# Design review of a minibinder against phosphoribosylanthranilate isomerase

Target sequence: MLKTKIIAADLRNLTDARYFAAWLVDYMSFNLSEESANLSKIKEIMDWVEGPIFSAQYTGLEDLQSIEAQLEALSINHLILGPFANENIINSEWQVTKTILLDDDIVELASDRTYIAQSTVTFSEFSQDKLNTLKKLCNSHSIYLDCGFSSADIHSILDIGITGLVLRGSEEEKVGVKSYEDLDEILEALED

Starting binder sequence: MRRFERFGGSLEDLAELFVDFFTELVELLRRGRGTRSERREVRRYLLFLSELARRFAGNEAIRERLAELARERGFVLDDDVFEAIRRMRAA

A model of the two together, with the target as the first chain:
Amino acid sequence: MLKTKIIAADLRNLTDARYFAAWLVDYMSFNLSEESANLSKIKEIMDWVEGPIFSAQYTGLEDLQSIEAQLEALSINHLILGPFANENIINSEWQVTKTILLDDDIVELASDRTYIAQSTVTFSEFSQDKLNTLKKLCNSHSIYLDCGFSSADIHSILDIGITGLVLRGSEEEKVGVKSYEDLDEILEALED
Amino acid sequence: MRRFERFGGSLEDLAELFVDFFTELVELLRRGRGTRSERREVRRYLLFLSELARRFAGNEAIRERLAELARERGFVLDDDVFEAIRRMRAA
Repeated sequence: MLKTKIIAADLRNLTDARYFAAWLVDYMSFNLSEESANLSKIKEIMDWVEGPIFSAQYTGLEDLQSIEAQLEALSINHLILGPFANENIINSEWQVTKTILLDDDIVELASDRTYIAQSTVTFSEFSQDKLNTLKKLCNSHSIYLDCGFSSADIHSILDIGITGLVLRGSEEEKVGVKSYEDLDEILEALED
Repeated sequence: MRRFERFGGSLEDLAELFVDFFTELVELLRRGRGTRSERREVRRYLLFLSELARRFAGNEAIRERLAELARERGFVLDDDVFEAIRRMRAA
């Protein structure tokens, strides 16, 4: 059992999906904003994996009819939207998790929506003002944190009161070779 | 092309520069891994775009042109998105 919720974001292969499924992550997302998105490959991954809620990730600048067609084809009803998503997509009938940029001024947030607070600054480099802003958001909203951090940061991150974390799969070190060492350290630190 | 020289260019030139830089920012945010180099690039684009958006505020013709240019590149840049960019502070 993990001490916080996990979005396993931007999954591109079955190996990463199986890795995160073994950790019982809550959500898995597929990036559908790419021109080369392979829906049949995504369907194959979804067929092999049980447990998580699957999400479609978009910039939110795409054509709404294209989004509708892809969601129908995959039977996905949860969206993860970028920070500049169009209002008509944000306010759609789908379940929406919207990204906000923690590095900038935070505008009005909907009380019942889940957000990803994204930062280009690693957690250990957060200013006190940024920490206070994040803590305030977590008091009133469901917030997933998306930034660089290490396992050493986990205790401090959990103390903020986040809803969860965004994690991504590992990159290949060599053709056909993947290392999960860094992810293992993070997930072990989150393990009860 | 020097972006500061284009600040003094035609409205058409500035509109094209805005959409091009916004496209680059969105791509960086989509695929970025949070490296120091990527964080610096995101910050640079945010600062530049917010400055241009402030200059365009209240100019309906350039706002319409921005929306047209975005559609040509396959995305929607409406007033809500424009205002989100204008309010940014990458301090």

The target was a phosphoribosylanthranilate isomerase from Bacteroidota, possibly one domain of the full protein. The site consisted mostly of loops. It offered the hydrophobic side chains of Leu61, Phe84 and the strand residue Leu101, along with Thr120 and acidic residues such as Asp104, Asp105 and Glu171. The 91-residue binder met it with helices 1, 2 and 4 and several loops.

Each round tested one mutation on the working design, meaning the best variant up to that point. However reasonable they look, all structures and outcomes here were computed rather than measured.

## Round 1: D80E

Binder Asp80, in helix 4, lay against the similarly charged target Glu87, and D80E lengthened it by one carbon. Predicted binding after the mutation remained comparable. Glu80 no longer packed against that residue but stayed near its charge, so any repulsion probably persisted. The working design kept Asp80.

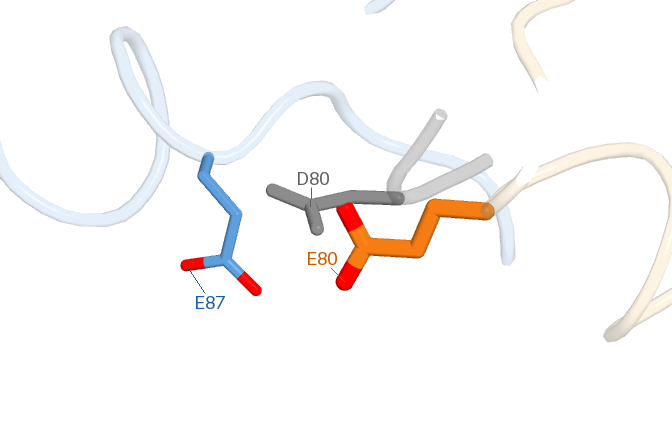
D80E beside target Glu87, with the old side chain in gray, the new one in orange and target residues in blue. Here and below, any dashes link polar atoms that lie close in one sampled model; the text counts only contacts that most of the models share.

## Round 2: G34L

G34L added a hydrophobic side chain at binder Gly34, a loop residue with no steady target contact. When binding was modelled, the result was a large gain over the working design. Leu34 rested against target Thr120. Binder Arg33 gained a hydrogen bond to the backbone of target Gly169, while binder Arg39 lost one to that of Thr120. Added packing and a less flexible loop may both have helped. G34L was carried forward.

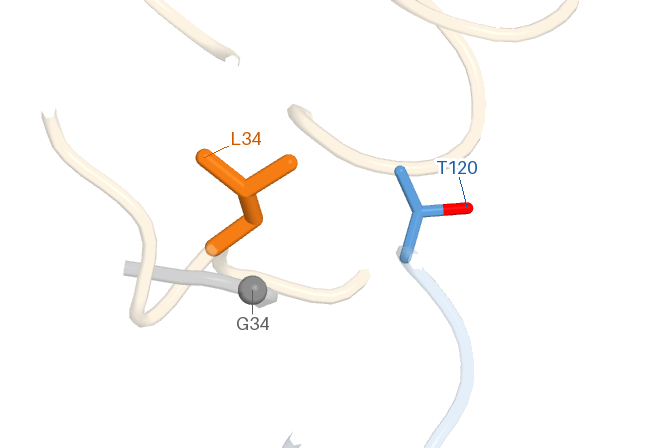
G34L with target Thr120.

## Round 3: R3L

R3L removed the charge of binder Arg3, a loop residue that made no lasting contact with the target. The mutation seemed inconsequential for predicted binding. Leu3 did not engage the target either, which likely explains the indifference, and Arg3 stayed.

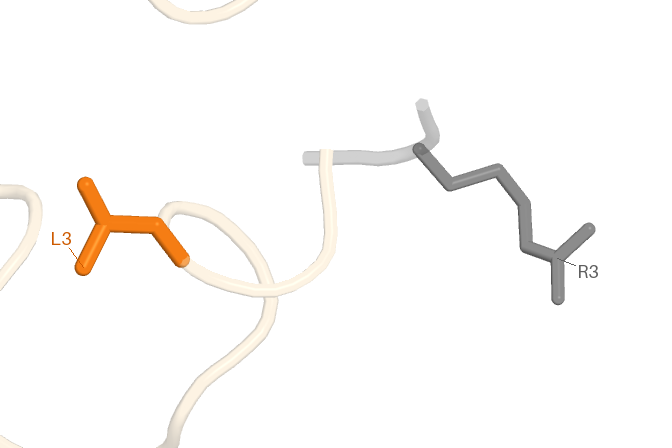
R3L, with the old binder laid onto the new pose and no target residue close enough to draw.

## Round 4: V76R

Binder Val76, in a loop, touched target Asn86 and shared a backbone hydrogen bond with target Leu61. When introduced, V76R severely impaired predicted binding. Arg76 kept that bond and added one to the backbone of target Gly60, but leaned on Leu61 instead of Asn86, and binder Val26 lost contact with Leu61. The long, charged side chain may have disturbed this hydrophobic patch. Val76 was retained.

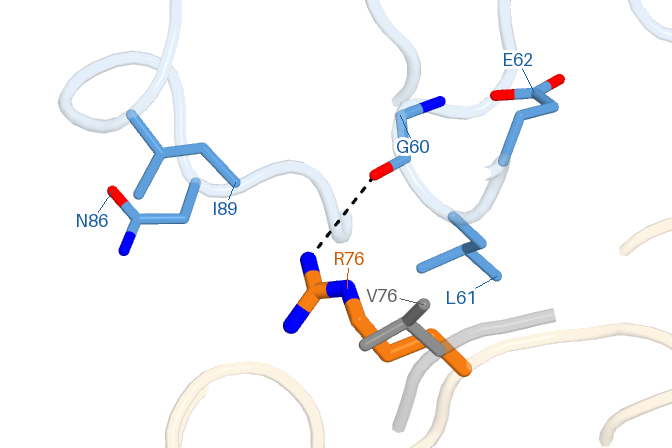
V76R among target Gly60, Leu61, Glu62, Asn86 and Ile89.

## Round 5: R33E

R33E reversed the charge of binder Arg33, a loop residue that formed a salt bridge with target Glu171 and a hydrogen bond to the backbone of target Gly169. Afterward, the binder showed a large loss in expected affinity. It could not be placed reliably on the target, plausibly because the new carboxylate repelled Glu171. The mutation was dropped.

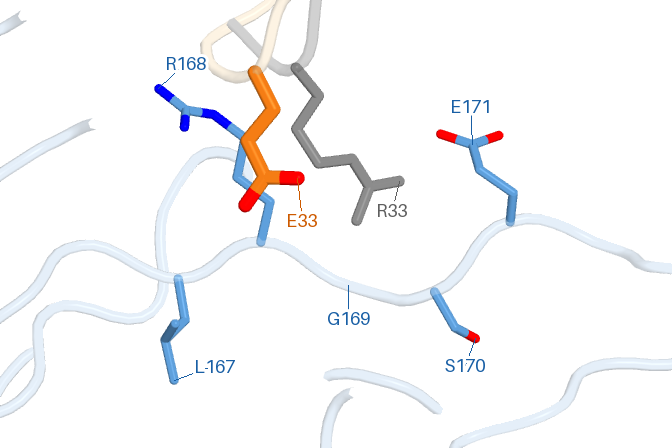
R33E laid onto the earlier design's pose, near target Leu167 through Glu171.

## Round 6: R33K

R33K replaced the same arginine, the partner of target Gly169 and Glu171, with a shorter positive side chain. The variant showed essentially unchanged predicted binding. Lys33 held no steady target contact, which suggests that avoiding negative charge here mattered more than the particular bonds arginine made. Arg33 remained in the working design.

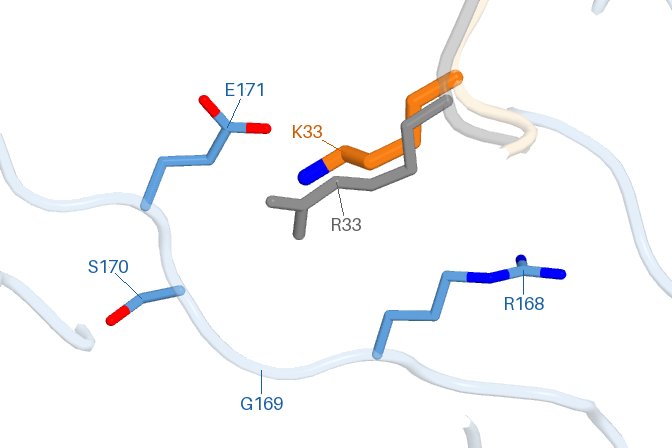
R33K near target Arg168, Gly169, Ser170 and Glu171.

## Round 7: L46K

Binder Leu46, in helix 2, only grazed target Leu101, and L46K put a positive charge there. Modelled binding deteriorated sharply. No dependable arrangement of the complex emerged, leaving no new contacts to interpret. One possibility is that the charge was costly to shield from water beside a hydrophobic residue. The lysine was not kept.

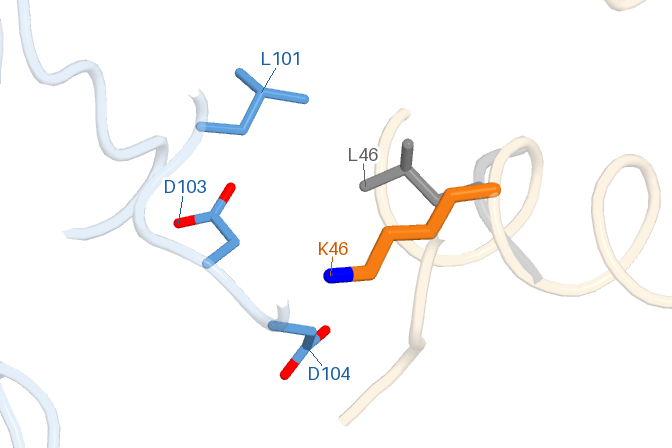
L46K superimposed on the earlier design's pose, with target Leu101, Asp103 and Asp104.

## Round 8: M88R

M88R replaced binder Met88, a loop residue lying against target Phe84. The computed result for binding was a loss relative to the working design. Arg88 still touched Phe84 and added a salt bridge to target Asp104, but binder Arg33, Leu34 and Arg39 lost contacts with target Gly169, Thr120 and Glu125, respectively. The new pairing may have shifted the binder at their expense. Met88 stayed.

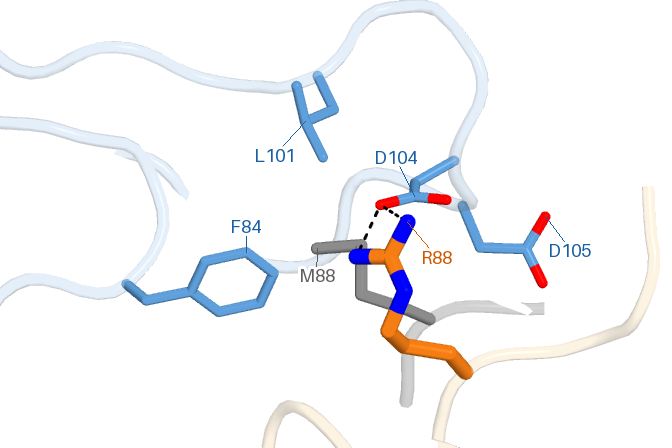
M88R with target Phe84, Leu101, Asp104 and Asp105.

## Round 9: F75L

F75L removed the aromatic ring of binder Phe75, a loop residue in contact with target Leu61. It appeared highly unfavorable to predicted binding. The variant's position on the target was uncertain. Leucine, though hydrophobic, probably could not fill the space the ring had occupied, and Phe75 was retained.

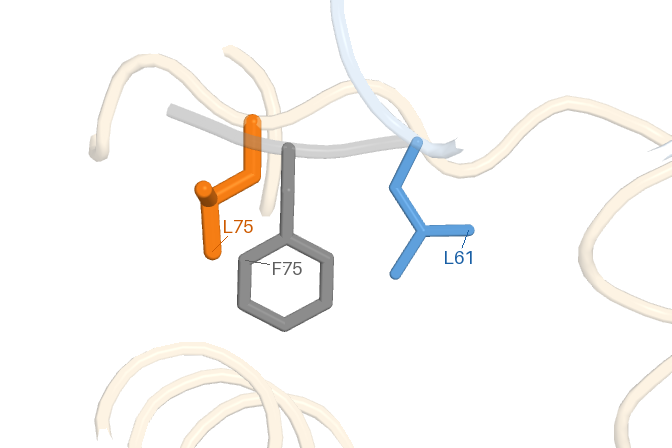
F75L with target Leu61.

## Round 10: L66I

Binder Leu66, in helix 3, had no consistent target contact, and L66I moved its side-chain branch nearer the backbone. Once introduced, the mutation improved predicted binding. Ile66 also stayed off the target. Elsewhere, binder Arg71 gained a salt bridge with target Asp63 and binder Arg89 a backbone hydrogen bond to target Asp104, while binder Val76 left target Asn86. The effect was presumably indirect, perhaps through helix packing. L66I joined the working design.

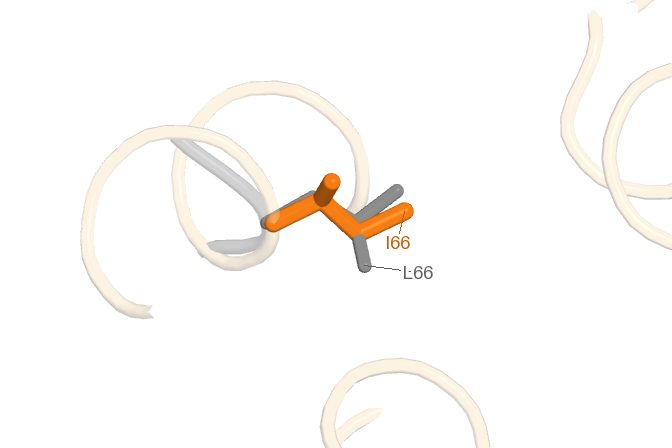
L66I, with no target residue near enough to be shown.

## Round 11: L46Q

L46Q placed a neutral amide at binder Leu46, which lightly brushed target Phe84 and Leu101. After this mutation, the binder showed a gain in expected affinity. Gln46 itself scarcely reached Leu101, but helix 1 gained contacts: binder Leu29 with target Gln118, and backbone hydrogen bonds from binder Arg30 and Arg31 to target Arg168. Some others lapsed, including that of binder Val26 with target Leu61. Given the lysine result, the position apparently accepted polarity but not positive charge. L46Q was carried forward.

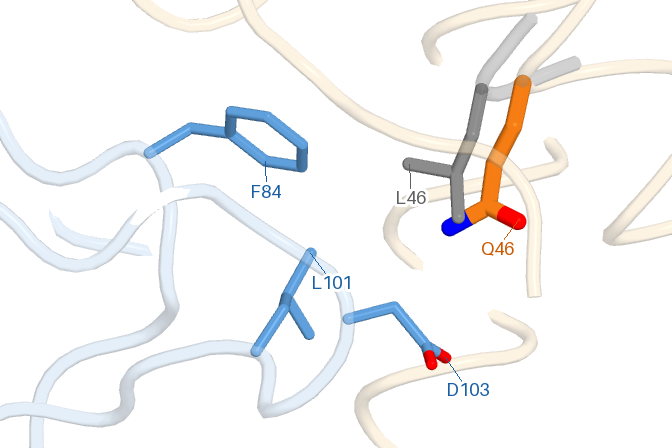
L46Q near target Phe84, Leu101 and Asp103.

## Round 12: L25W

Binder Leu25, in helix 1, sat against target Phe84, and L25W enlarged it considerably. The variant showed much poorer predicted binding. No trustworthy bound structure was obtained, possibly because the indole ring was too bulky to fit beside Phe84. Leu25 was kept.

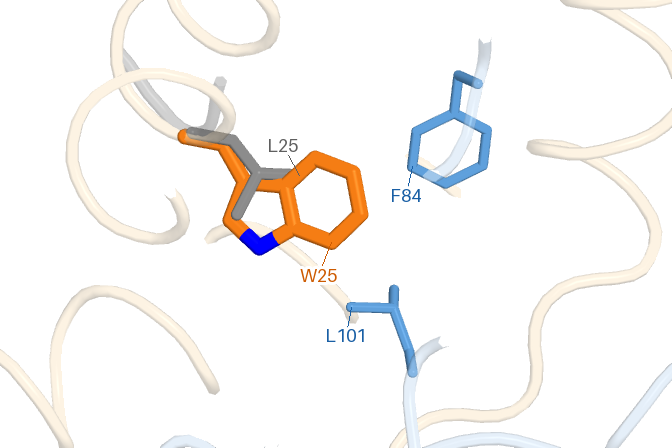
L25W with target Phe84 and Leu101.

## Round 13: L29Y

L29Y changed binder Leu29, in helix 1, which touched target Leu101 and Gln118 and made a backbone hydrogen bond to the latter. Computed binding deteriorated greatly. Tyr29 reached target Pro83, Phe84, Leu101 and Thr120, yet binder Arg30 lost its bond to target Arg168 and binder Arg33 its salt bridge with target Glu171. The larger ring may have pushed the end of the helix out of place. The mutation was discarded.

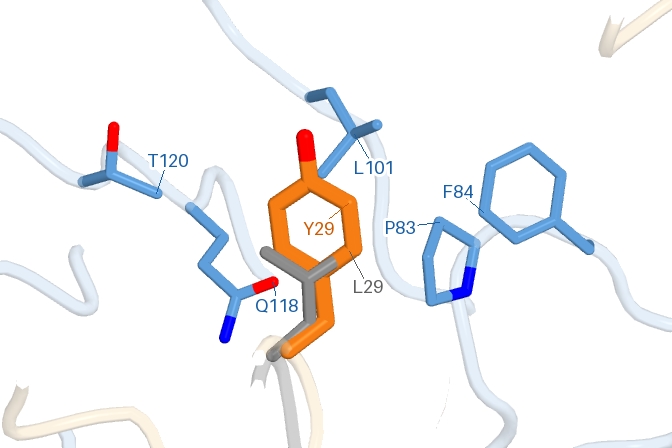
L29Y among target Pro83, Phe84, Leu101, Gln118 and Thr120.

## Round 14: L25A

L25A cut binder Leu25, the neighbor of target Phe84, down to a methyl group. In the working design, it seemed strongly unfavorable to modelled binding. Ala25 no longer held a target contact, and binder Leu29 and Arg30 lost their links to target Gln118 and Asp10, respectively. Together with the tryptophan result, this suggested a need for a medium-sized hydrophobic side chain. Leu25 again stayed.

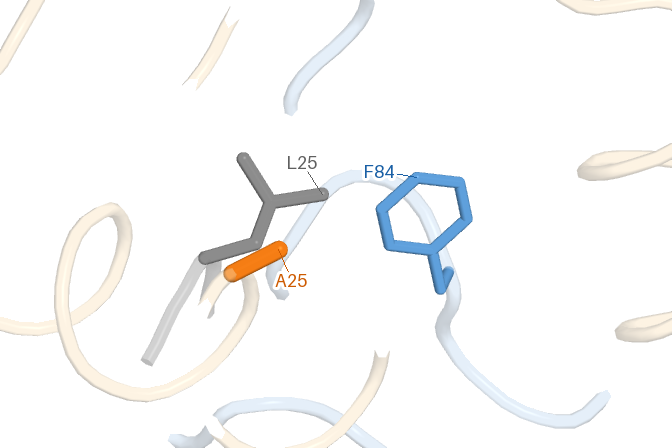
L25A with target Phe84.

## Round 15: M88W

M88W put a rigid ring system where the flexible binder Met88 met target Phe84. Introducing it markedly impaired predicted binding. Trp88 still touched Phe84, but binder Ile85 no longer did, and binder Arg89 lost its backbone hydrogen bond to target Asp104. Like arginine, tryptophan preserved the local contact while others gave way, so both may have been too large. Met88 was retained.

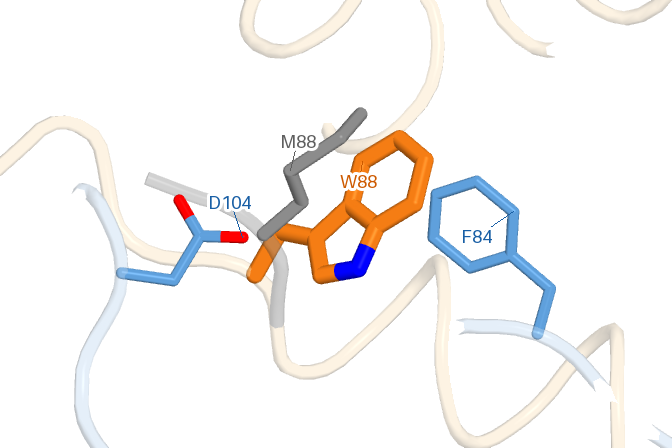
M88W with target Phe84 and Asp104.

## Round 16: R89K

Binder Arg89, in the C-terminal loop, formed a salt bridge with target Asp105 and met target Asp104 through packing and a backbone hydrogen bond. After R89K, expected affinity was on a par with the working design. Lys89 reproduced these interactions and also touched target Asp103, so either positive residue apparently suited this acidic loop. Arg89 stayed.

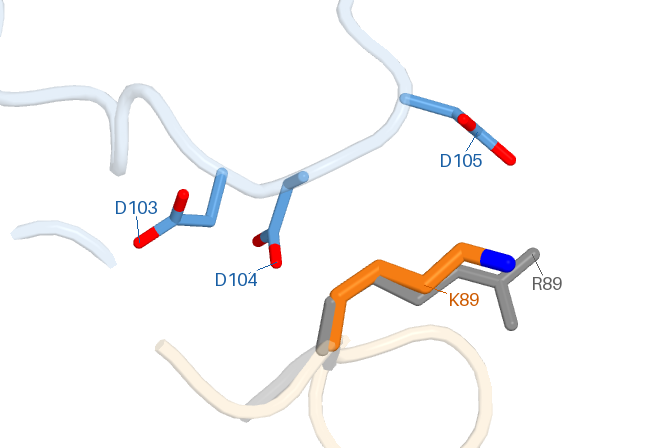
R89K beside target Asp103, Asp104 and Asp105.

## Round 17: R31Q

R31Q neutralized binder Arg31, in helix 1, which engaged target Arg168 through a backbone hydrogen bond. The variant showed far poorer computed binding. Gln31 kept that bond, while binder Arg33 lost its hold on target Gly169 and Glu171. Since R33K had shed the same interactions without penalty, the contacts did not fully explain the result. Arg31 was kept.

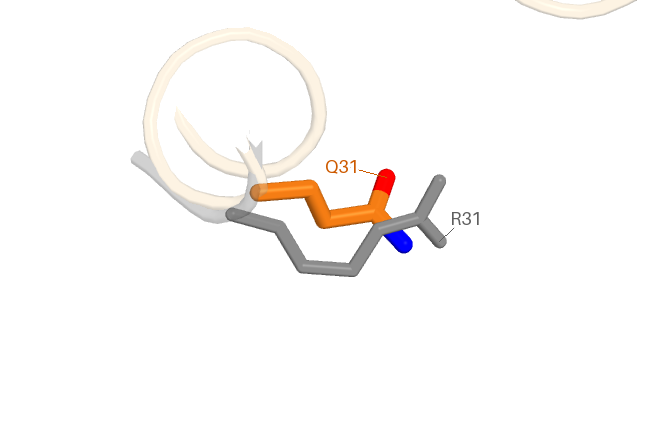
R31Q, with no target residue within drawing distance.

## Round 18: V81M

V81M lengthened binder Val81, in helix 4, which nestled against target Leu61 and Asn86. The prediction for binding was a large loss relative to the working design. Met81 kept both neighbors and also reached target Phe84, but binder Leu25 lost contact with that ring, and binder Arg30 and Arg33 lost bonds to target Arg168 and Glu171. Methionine may have crowded helix 1 away from its seat. Val81 remained.

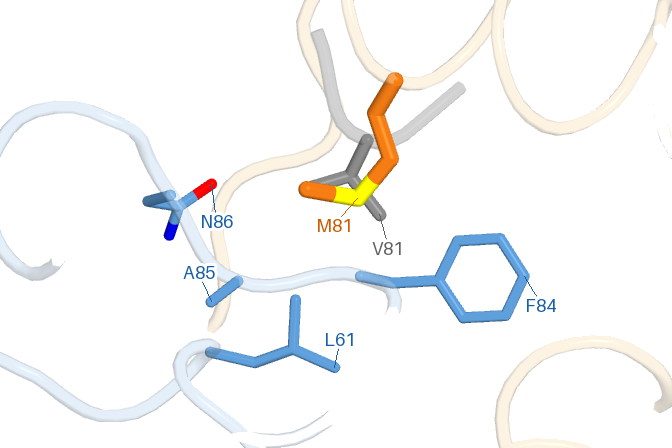
V81M with target Leu61, Phe84, Ala85 and Asn86.

## The design with G34L, L66I and L46Q

The best design overall carried G34L, L66I and L46Q. Its predicted binding was far better than that of the starting binder, and its interface was modelled with confidence.

Final binder sequence: MRRFERFGGSLEDLAELFVDFFTELVELLRRGRLTRSERREVRRYQLFLSELARRFAGNEAIRERIAELARERGFVLDDDVFEAIRRMRAA

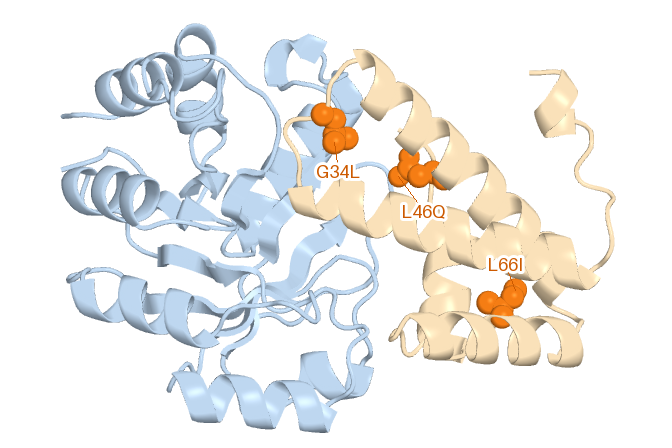
The whole final complex, with the target in pale blue, the binder in pale orange and the side chains that differ from the start as orange spheres.

## What this target wants from a binder

The predictions favored closely fitted hydrophobic side chains. Binder Phe22, Phe75, Val76 and Val81 covered target Leu61, binder Phe22, Leu25, Ile85 and Met88 covered target Phe84, and binder Leu29 met target Leu101. Larger residues at binder positions 25, 29, 76, 81 and 88 were disfavored even when they added contacts, as were smaller ones at 25 and 75. Positions 22 and 85 were not varied. At binder position 34, leucine against target Thr120 was much preferred to glycine.

Around this patch, the favored models paired binder Arg30, Arg33, Arg39 and Arg89 with target Asp10, Glu171, Glu125 and Asp105, respectively. Lysine served about as well at binder positions 33 and 89, whereas glutamate at 33 and glutamine at 31 were predicted to be very costly. Binder positions with little or no target contact also mattered: the predictions favored isoleucine over leucine at 66, and neutral glutamine at 46 over leucine and especially lysine.